The surface this nanobody covers is formed by several helices and their adjoining loops on a serine/threonine protein kinase from Bacillales, of which the sequence below may be a single domain. It mixes hydrophobic and aromatic side chains with polar and charged ones.

Target sequence: MKKVVIMGTKMIKCPGCGLTLPDQQIVLPNRYNATGECYQKYSELSTYTLNKQDIYFNHQHAIDTYSAQHSGSGMKNITTAYSLIGLYYAIEHGYTGKQVQHIHMLLSKQKYNWQGLQPPNKHYSITVYDVLKEEPGEKRDVMLRNWMDDVWNCWKDQHQWVRDIMKSLLK

Starting nanobody: QVQLQESGGGLVQAGGSLRLSCVASGRISDVDEMVWFRQAPGKERKFVAAIEGRITTYAESVKGRFTISRDNAKNTVHLQMNSLKPEDTAVYYCHSIDGEISLFYWGKGTQVTVSS

The binder's CDR1 and CDR2 loops gather around target Pro29, Arg31 and Tyr39, while its framework rests on the helix carrying target Leu50. CDR3 runs from target Lys76 past Tyr82 and His104 to Phe57.

Every structure and binding change here is computed, not measured. Each candidate is made from the parent, meaning the best design so far, and is judged against it.

## Candidate 1: G53E and I101L

G53E in CDR2 and I101L in CDR3 together give a predicted loss of binding. Binder Gly53 only grazes target Pro29, whereas glutamate rests against it. Leucine keeps the isoleucine's contacts with target Ile78 and Tyr82 and its backbone hydrogen bond to target His104.

These contacts do not explain the loss. A charge beside a nonpolar ring could be costly, as could leucine's different branching, but the pair cannot be separated. The starting design remains the parent.

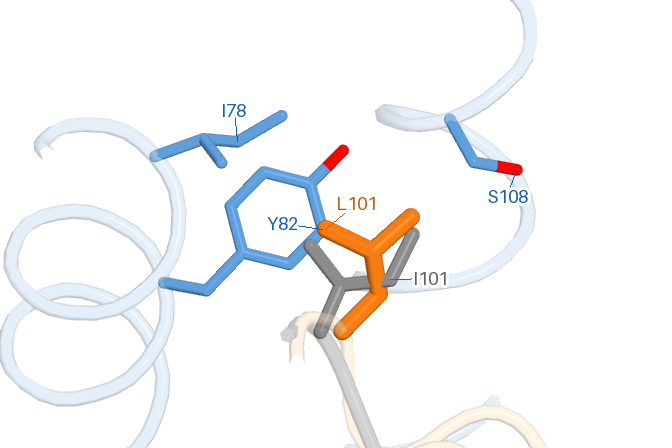
I101L is shown with the old side chain in gray, the new one in orange, and target Ile78, Tyr82 and Ser108 in blue. These views use one predicted model apiece and draw its polar contacts as dashes; the discussion ignores those that don't recur across predictions.

## Candidate 2: V31Y and S102Q

Combining V31Y in CDR1 with S102Q in CDR3 is predicted to weaken binding. Tyrosine lies against target Arg31, as valine does. Binder Ser102 hydrogen-bonds to target Gln60 and His104 and touches Ile63; glutamine touches Ile63 and His104 but makes neither bond.

A longer side chain may carry its polar tip past the partners that serine reaches, although the bulky tyrosine could also contribute. Neither mutation is kept.

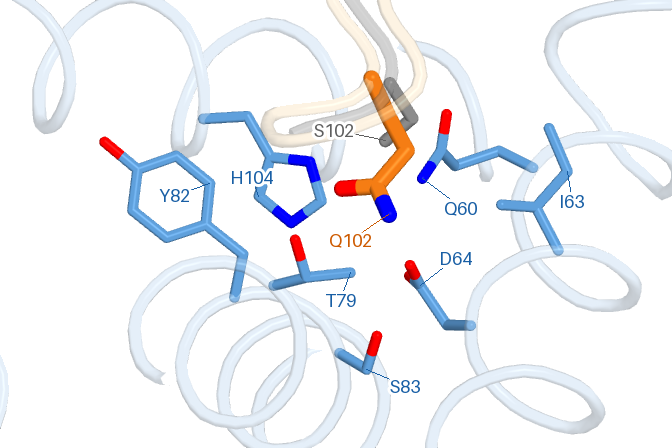
S102Q is shown among target residues including Gln60, Ile63 and His104.

## Candidate 3: F104R

F104R, in CDR3, brings a predicted gain in binding. The phenylalanine contacts target Phe57, His59, Ile63 and Gln101, of which arginine retains Phe57 and Gln101. Nearby, binder Ser102 gains a backbone hydrogen bond to target Gln101, and binder Glu33 switches its hydrogen bond from target Ser46 to His59.

A residue can thus touch less of the target and still be favored. Arginine's hydrocarbon stem may supply enough packing, while removing the ring may let neighboring polar groups pair better. This candidate becomes the parent.

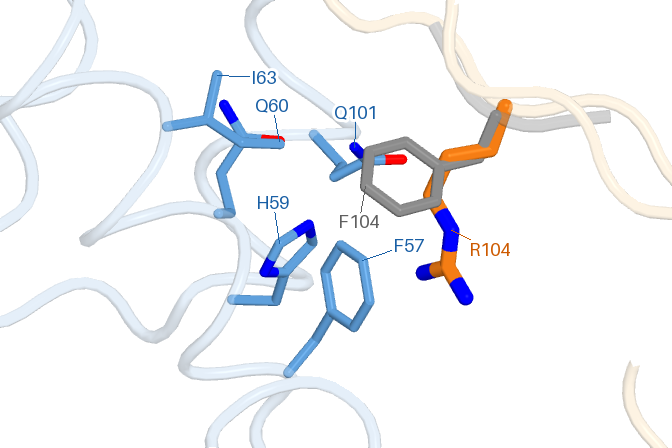
F104R is shown with target Phe57, His59, Gln60, Ile63 and Gln101.

## Candidate 4: E33F

The CDR1 mutation E33F is predicted to weaken binding. Glutamate's hydrogen bond to target His59 gives way to phenylalanine contacts with target Ser46 and Leu50. Binder Arg104 gains a hydrogen bond to target Gln101, but binder Val35 loses touch with target Leu50, and the salt bridge from binder Glu52 to target Arg31 breaks.

The ring seems to trade away a useful polar interaction while crowding a patch that the framework already covers. Glu33 stays in the parent.

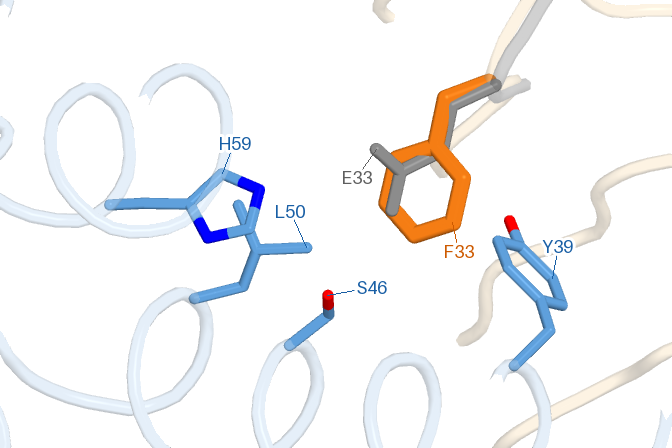
E33F is shown beside target Tyr39, Ser46, Leu50 and His59.

## Candidate 5: E100D and I101P

With E100D and I101P side by side in CDR3, the result is a large predicted loss of binding. Aspartate still touches target Ile78, but lacks glutamate's salt bridge to target Lys76 and backbone hydrogen bond to Thr79. Proline meets target Tyr82 and His104, giving up isoleucine's contact with Ile78 and its backbone hydrogen bond to His104.

The whole binder shifts. Its Asp32 and Asp98 form salt bridges to target Arg31 and Lys76, respectively, while its Val31, Glu33 and Val35 lose contacts. Proline restricts the backbone and has no amide hydrogen to donate, making it a plausible cause, though it is not tested alone. Both mutations are discarded.

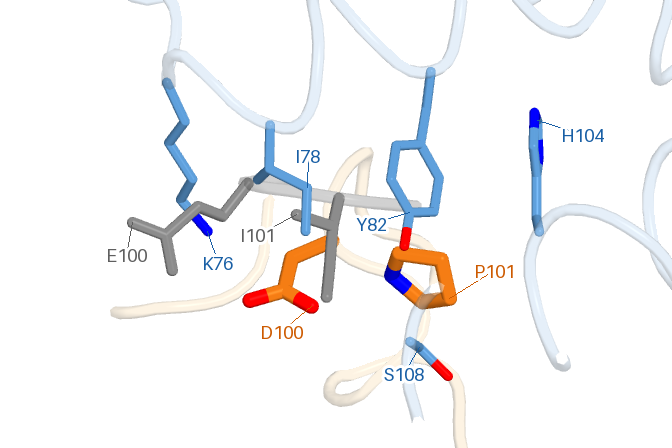
E100D and I101P are shown near target Lys76, Ile78, Tyr82 and His104, with the old binder laid onto the new pose.

## Candidate 6: G53L and I55V

G53L and I55V, both in CDR2, are together predicted to strengthen binding. Where glycine scarcely reaches target Pro29, leucine nestles against Pro29, Arg31, Tyr32 and Tyr39. Valine keeps isoleucine's contact with target Tyr39 and adds Leu28.

Binder Glu52 and Arg104 gain hydrogen bonds to target Tyr32 and Gln101, respectively, and binder Arg54 now meets target Pro29. A backbone hydrogen bond between binder Val31 and target Arg31 is lost.

Leucine probably fills space that glycine leaves empty among the proline and tyrosine rings, though valine may share the credit. Both mutations join F104R in the new parent.

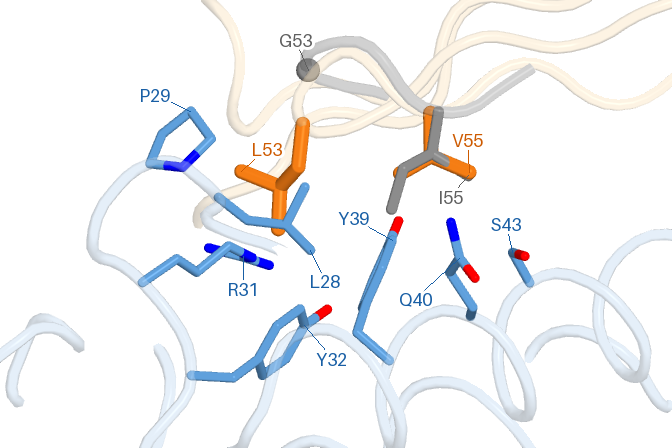
G53L and I55V are shown with target residues including Leu28, Pro29, Arg31, Tyr32 and Tyr39.

## Candidate 7: R54S and I97L

Pairing R54S in CDR2 with I97L in CDR3 is predicted to weaken binding greatly. Arginine leans on target Pro29, while serine finds no lasting partner. Binder Ile97 lightly brushes target Leu50, Phe57, His59 and Ile63, and leucine settles against Ile63.

The effects spread: target Arg31 exchanges its contact with binder Val31 and salt bridge with binder Glu52 for interactions with binder Asp30 and Asp32. Binder Phe47 also comes away from target Leu50. Altered branching at position 97 may disturb how the loops sit, but neither mutation is isolated here. The parent stands.

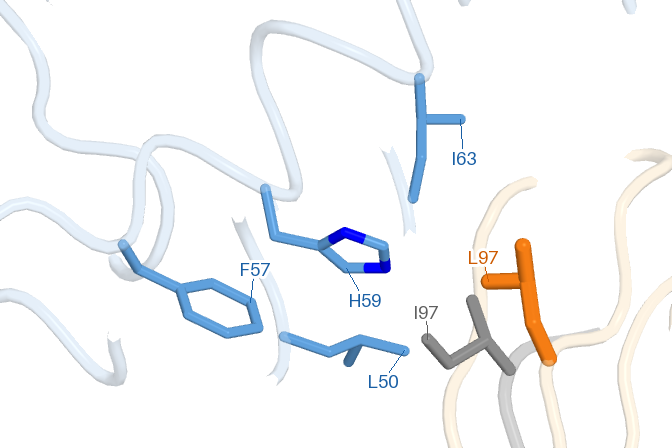
I97L is shown with target Leu50, Phe57, His59 and Ile63.

## Candidate 8: E52Q and E100D

E52Q in CDR2 and E100D in CDR3 leave predicted binding about the same. Glutamine stays against target Tyr39, but loses glutamate's salt bridge to target Arg31 and hydrogen bonds to Tyr32 and Tyr39. Aspartate preserves the salt bridge to target Lys76 and the backbone hydrogen bond to Thr79, though not the contact with Ile78.

Polar groups must shed water to pair, which may explain why the bonds of binder Glu52 appear to add little overall. The tolerance of E100D here also points toward proline as the trouble in candidate 5. The parent is retained.

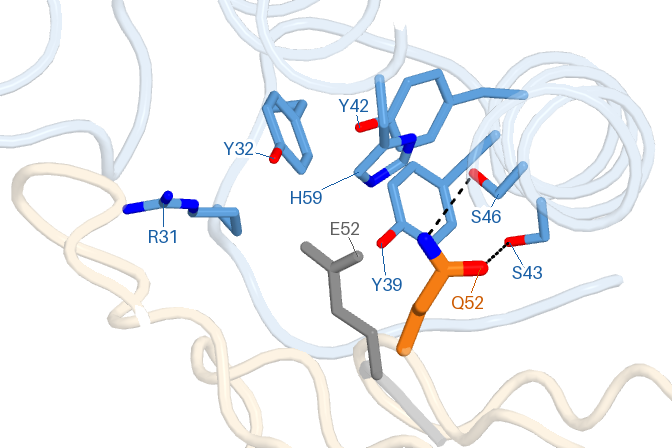
E52Q is shown among target residues including Arg31, Tyr32 and Tyr39.

## Candidate 9: S102N

The CDR3 mutation S102N makes no appreciable difference to predicted binding. Asparagine keeps serine's hydrogen bond to target Gln60 and backbone hydrogen bond to target Gln101, while resting against Gln60 instead of Ile63. Binder Leu103 loses contact with target His104.

Unlike the longer glutamine of candidate 2, asparagine holds on to the bond with target Gln60, suggesting that short polar side chains suit this spot. The parent keeps serine.

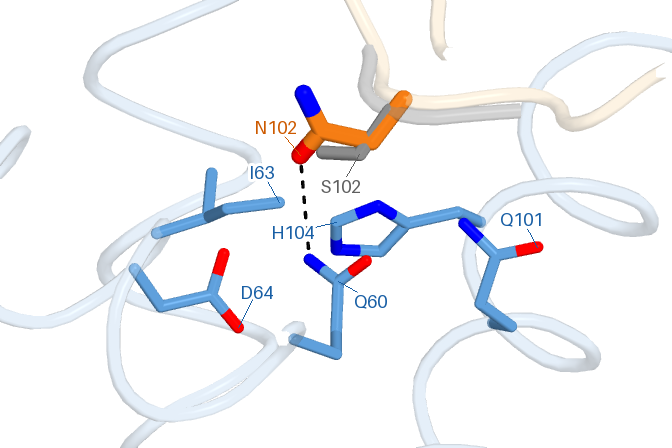
S102N is shown with target Gln60, Ile63, Asp64, Gln101 and His104.

## Candidate 10: L53E

L53E, in CDR2, produces a predicted loss of binding. Glutamate touches only target Pro29, abandoning leucine's contacts with Arg31, Tyr32 and Tyr39. Binder Val55 also parts from target Leu28.

The nearby target Arg31 might seem to invite a negative charge, yet no salt bridge to the new glutamate appears. This single mutation supports the view that the site rewards hydrophobic bulk, and leucine stays.

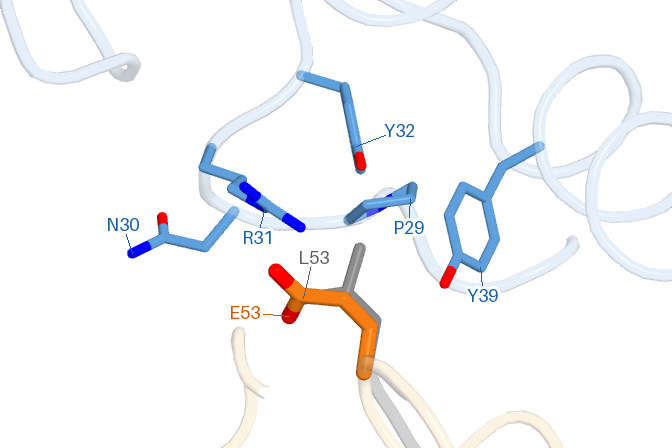
L53E is shown beside target Pro29, Asn30, Arg31, Tyr32 and Tyr39.

## Candidate 11: R54N

After R54N in CDR2, predicted binding is essentially unchanged. Arginine lies against target Pro29, while asparagine hardly reaches it. That contact therefore seems dispensable, which shifts suspicion in candidate 7 toward I97L, although serine need not behave like asparagine. The mutation is not carried forward.

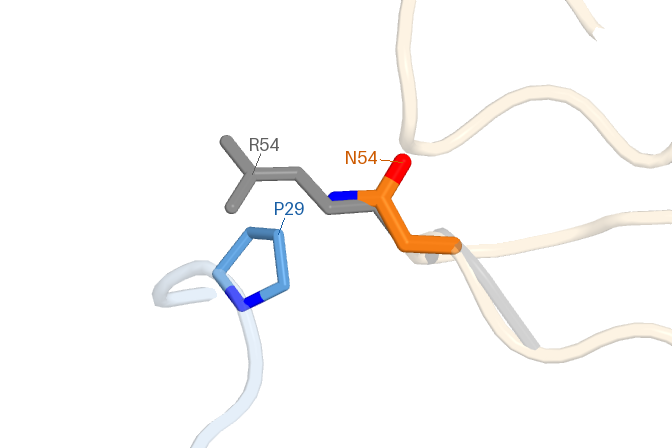
R54N is shown next to target Pro29.

## Candidate 12: Y58R

Y58R, at the end of CDR2, is neutral for predicted binding. Tyrosine and arginine both merely skim target Thr47. At the rim of the interface, even exchanging an aromatic ring for a positive charge apparently matters little. The parent keeps tyrosine.

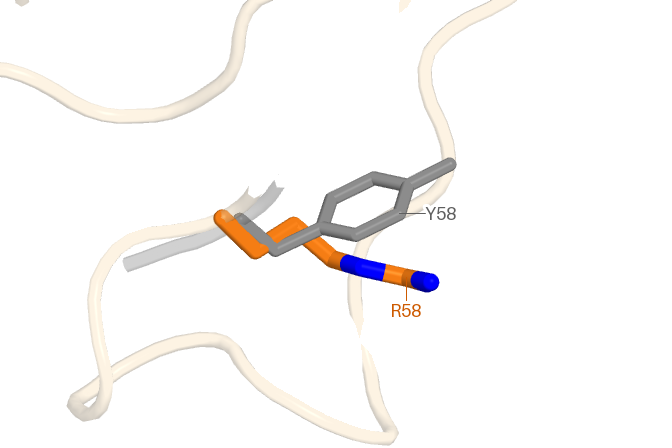
Y58R is shown with no target residue close enough to be drawn.

## Candidate 13: R104K

With R104K in CDR3, predicted binding holds roughly level. Lysine maintains arginine's contacts with target Phe57 and Gln101 but drops the hydrogen bond to Gln101. What the two share, a long flexible stem with a positive tip, probably matters more than that bond. Arginine remains in the parent.

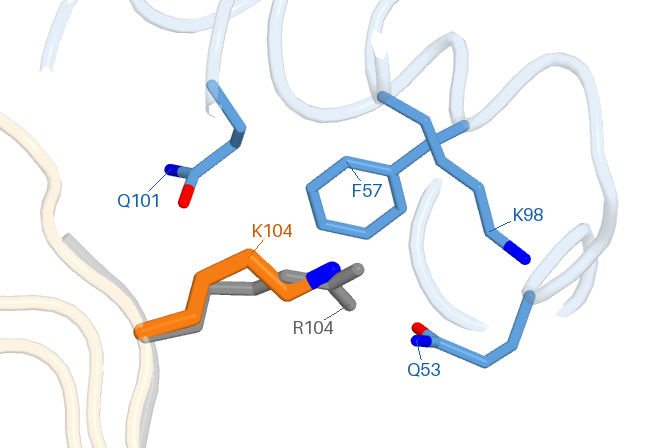
R104K is shown with target Gln53, Phe57, Lys98 and Gln101.

## Candidate 14: I101V and L103V

I101V and L103V shorten two CDR3 side chains, with no clear predicted gain or loss. Binder Val101 preserves isoleucine's contacts with target Ile78 and Tyr82 and the backbone hydrogen bond to target His104. Binder Val103 still meets target Met105 but, unlike leucine, misses His104.

Smaller hydrophobic residues appear adequate here. Valine also branches at the same carbon as isoleucine, which may help it fit at position 101. Neither mutation is adopted.

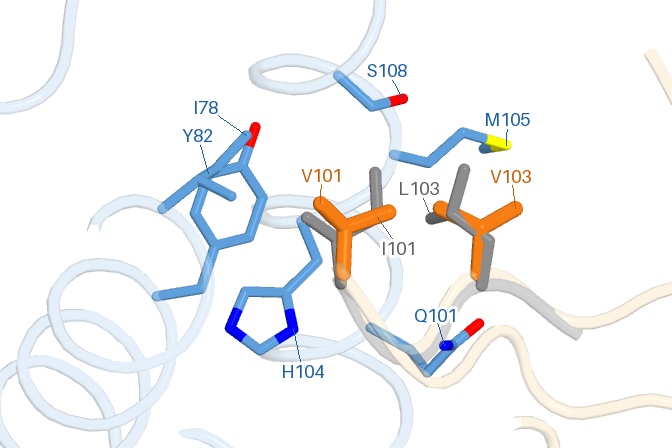
I101V and L103V are shown among target residues including Ile78, Tyr82, His104 and Met105.

## Candidate 15: R54E

R54E reverses a charge in CDR2 and leaves predicted binding much as it is. Glutamate rests on target Pro29, as arginine does. Since positive, neutral and negative side chains fare alike, charge seems unimportant at this position. The parent is unchanged.

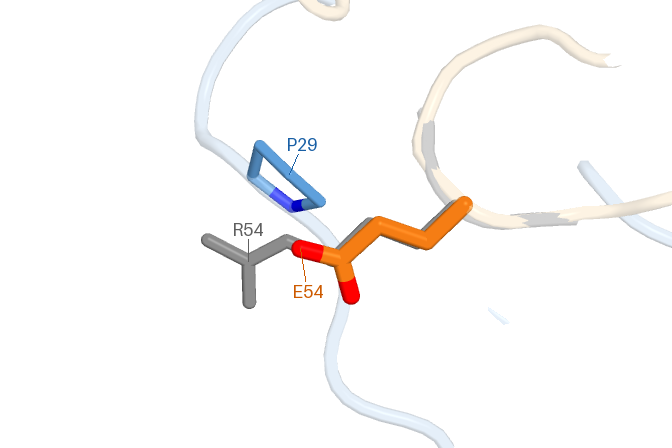
R54E is shown beside target Pro29.

## The resulting design

The best design is candidate 6, which carries G53L, I55V and F104R. It shows a large predicted gain in binding over the starting nanobody, and its interface is modelled with confidence.

Final sequence: QVQLQESGGGLVQAGGSLRLSCVASGRISDVDEMVWFRQAPGKERKFVAAIELRVTTYAESVKGRFTISRDNAKNTVHLQMNSLKPEDTAVYYCHSIDGEISLRYWGKGTQVTVSS

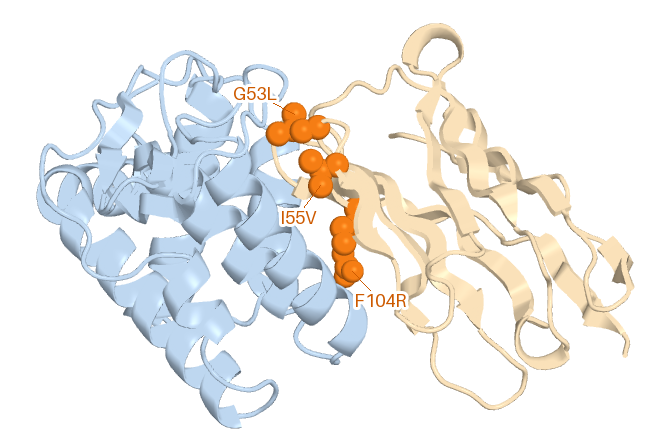
The whole final complex is shown with the target in pale blue, the binder in pale orange, and the side chains changed by G53L, I55V and F104R as orange spheres.

## What this target wants from a binder

The predictions favor a hydrophobic side chain such as leucine at binder position 53, against target Pro29, Arg31, Tyr32 and Tyr39, accompanied here by valine at binder position 55. At binder position 104, beside target Phe57 and Gln101, they prefer arginine to phenylalanine, with lysine serving about equally well.

Along the rest of CDR3, the favored designs have an acidic residue at 100 facing target Lys76, isoleucine or valine at 101 against target Ile78 and Tyr82, serine or asparagine at 102 bonding to target Gln60, and leucine or valine at 103 on target Met105. They also retain binder Glu33 and Ile97, along with the untested framework contacts around target Leu50. Binder positions 54 and 58 appear permissive, and 52 accepts glutamine, at least alongside E100D.

The predictions argue most directly against phenylalanine at binder position 33 and glutamate at 53. Proline or leucine at 101, leucine at 97, glutamine at 102, tyrosine at 31 and serine at 54 appear only in losing pairs, so their individual costs are uncertain. Of these, I101P and I97L call for the most caution, since each accompanies a large predicted loss and rearranged contacts well beyond its own site.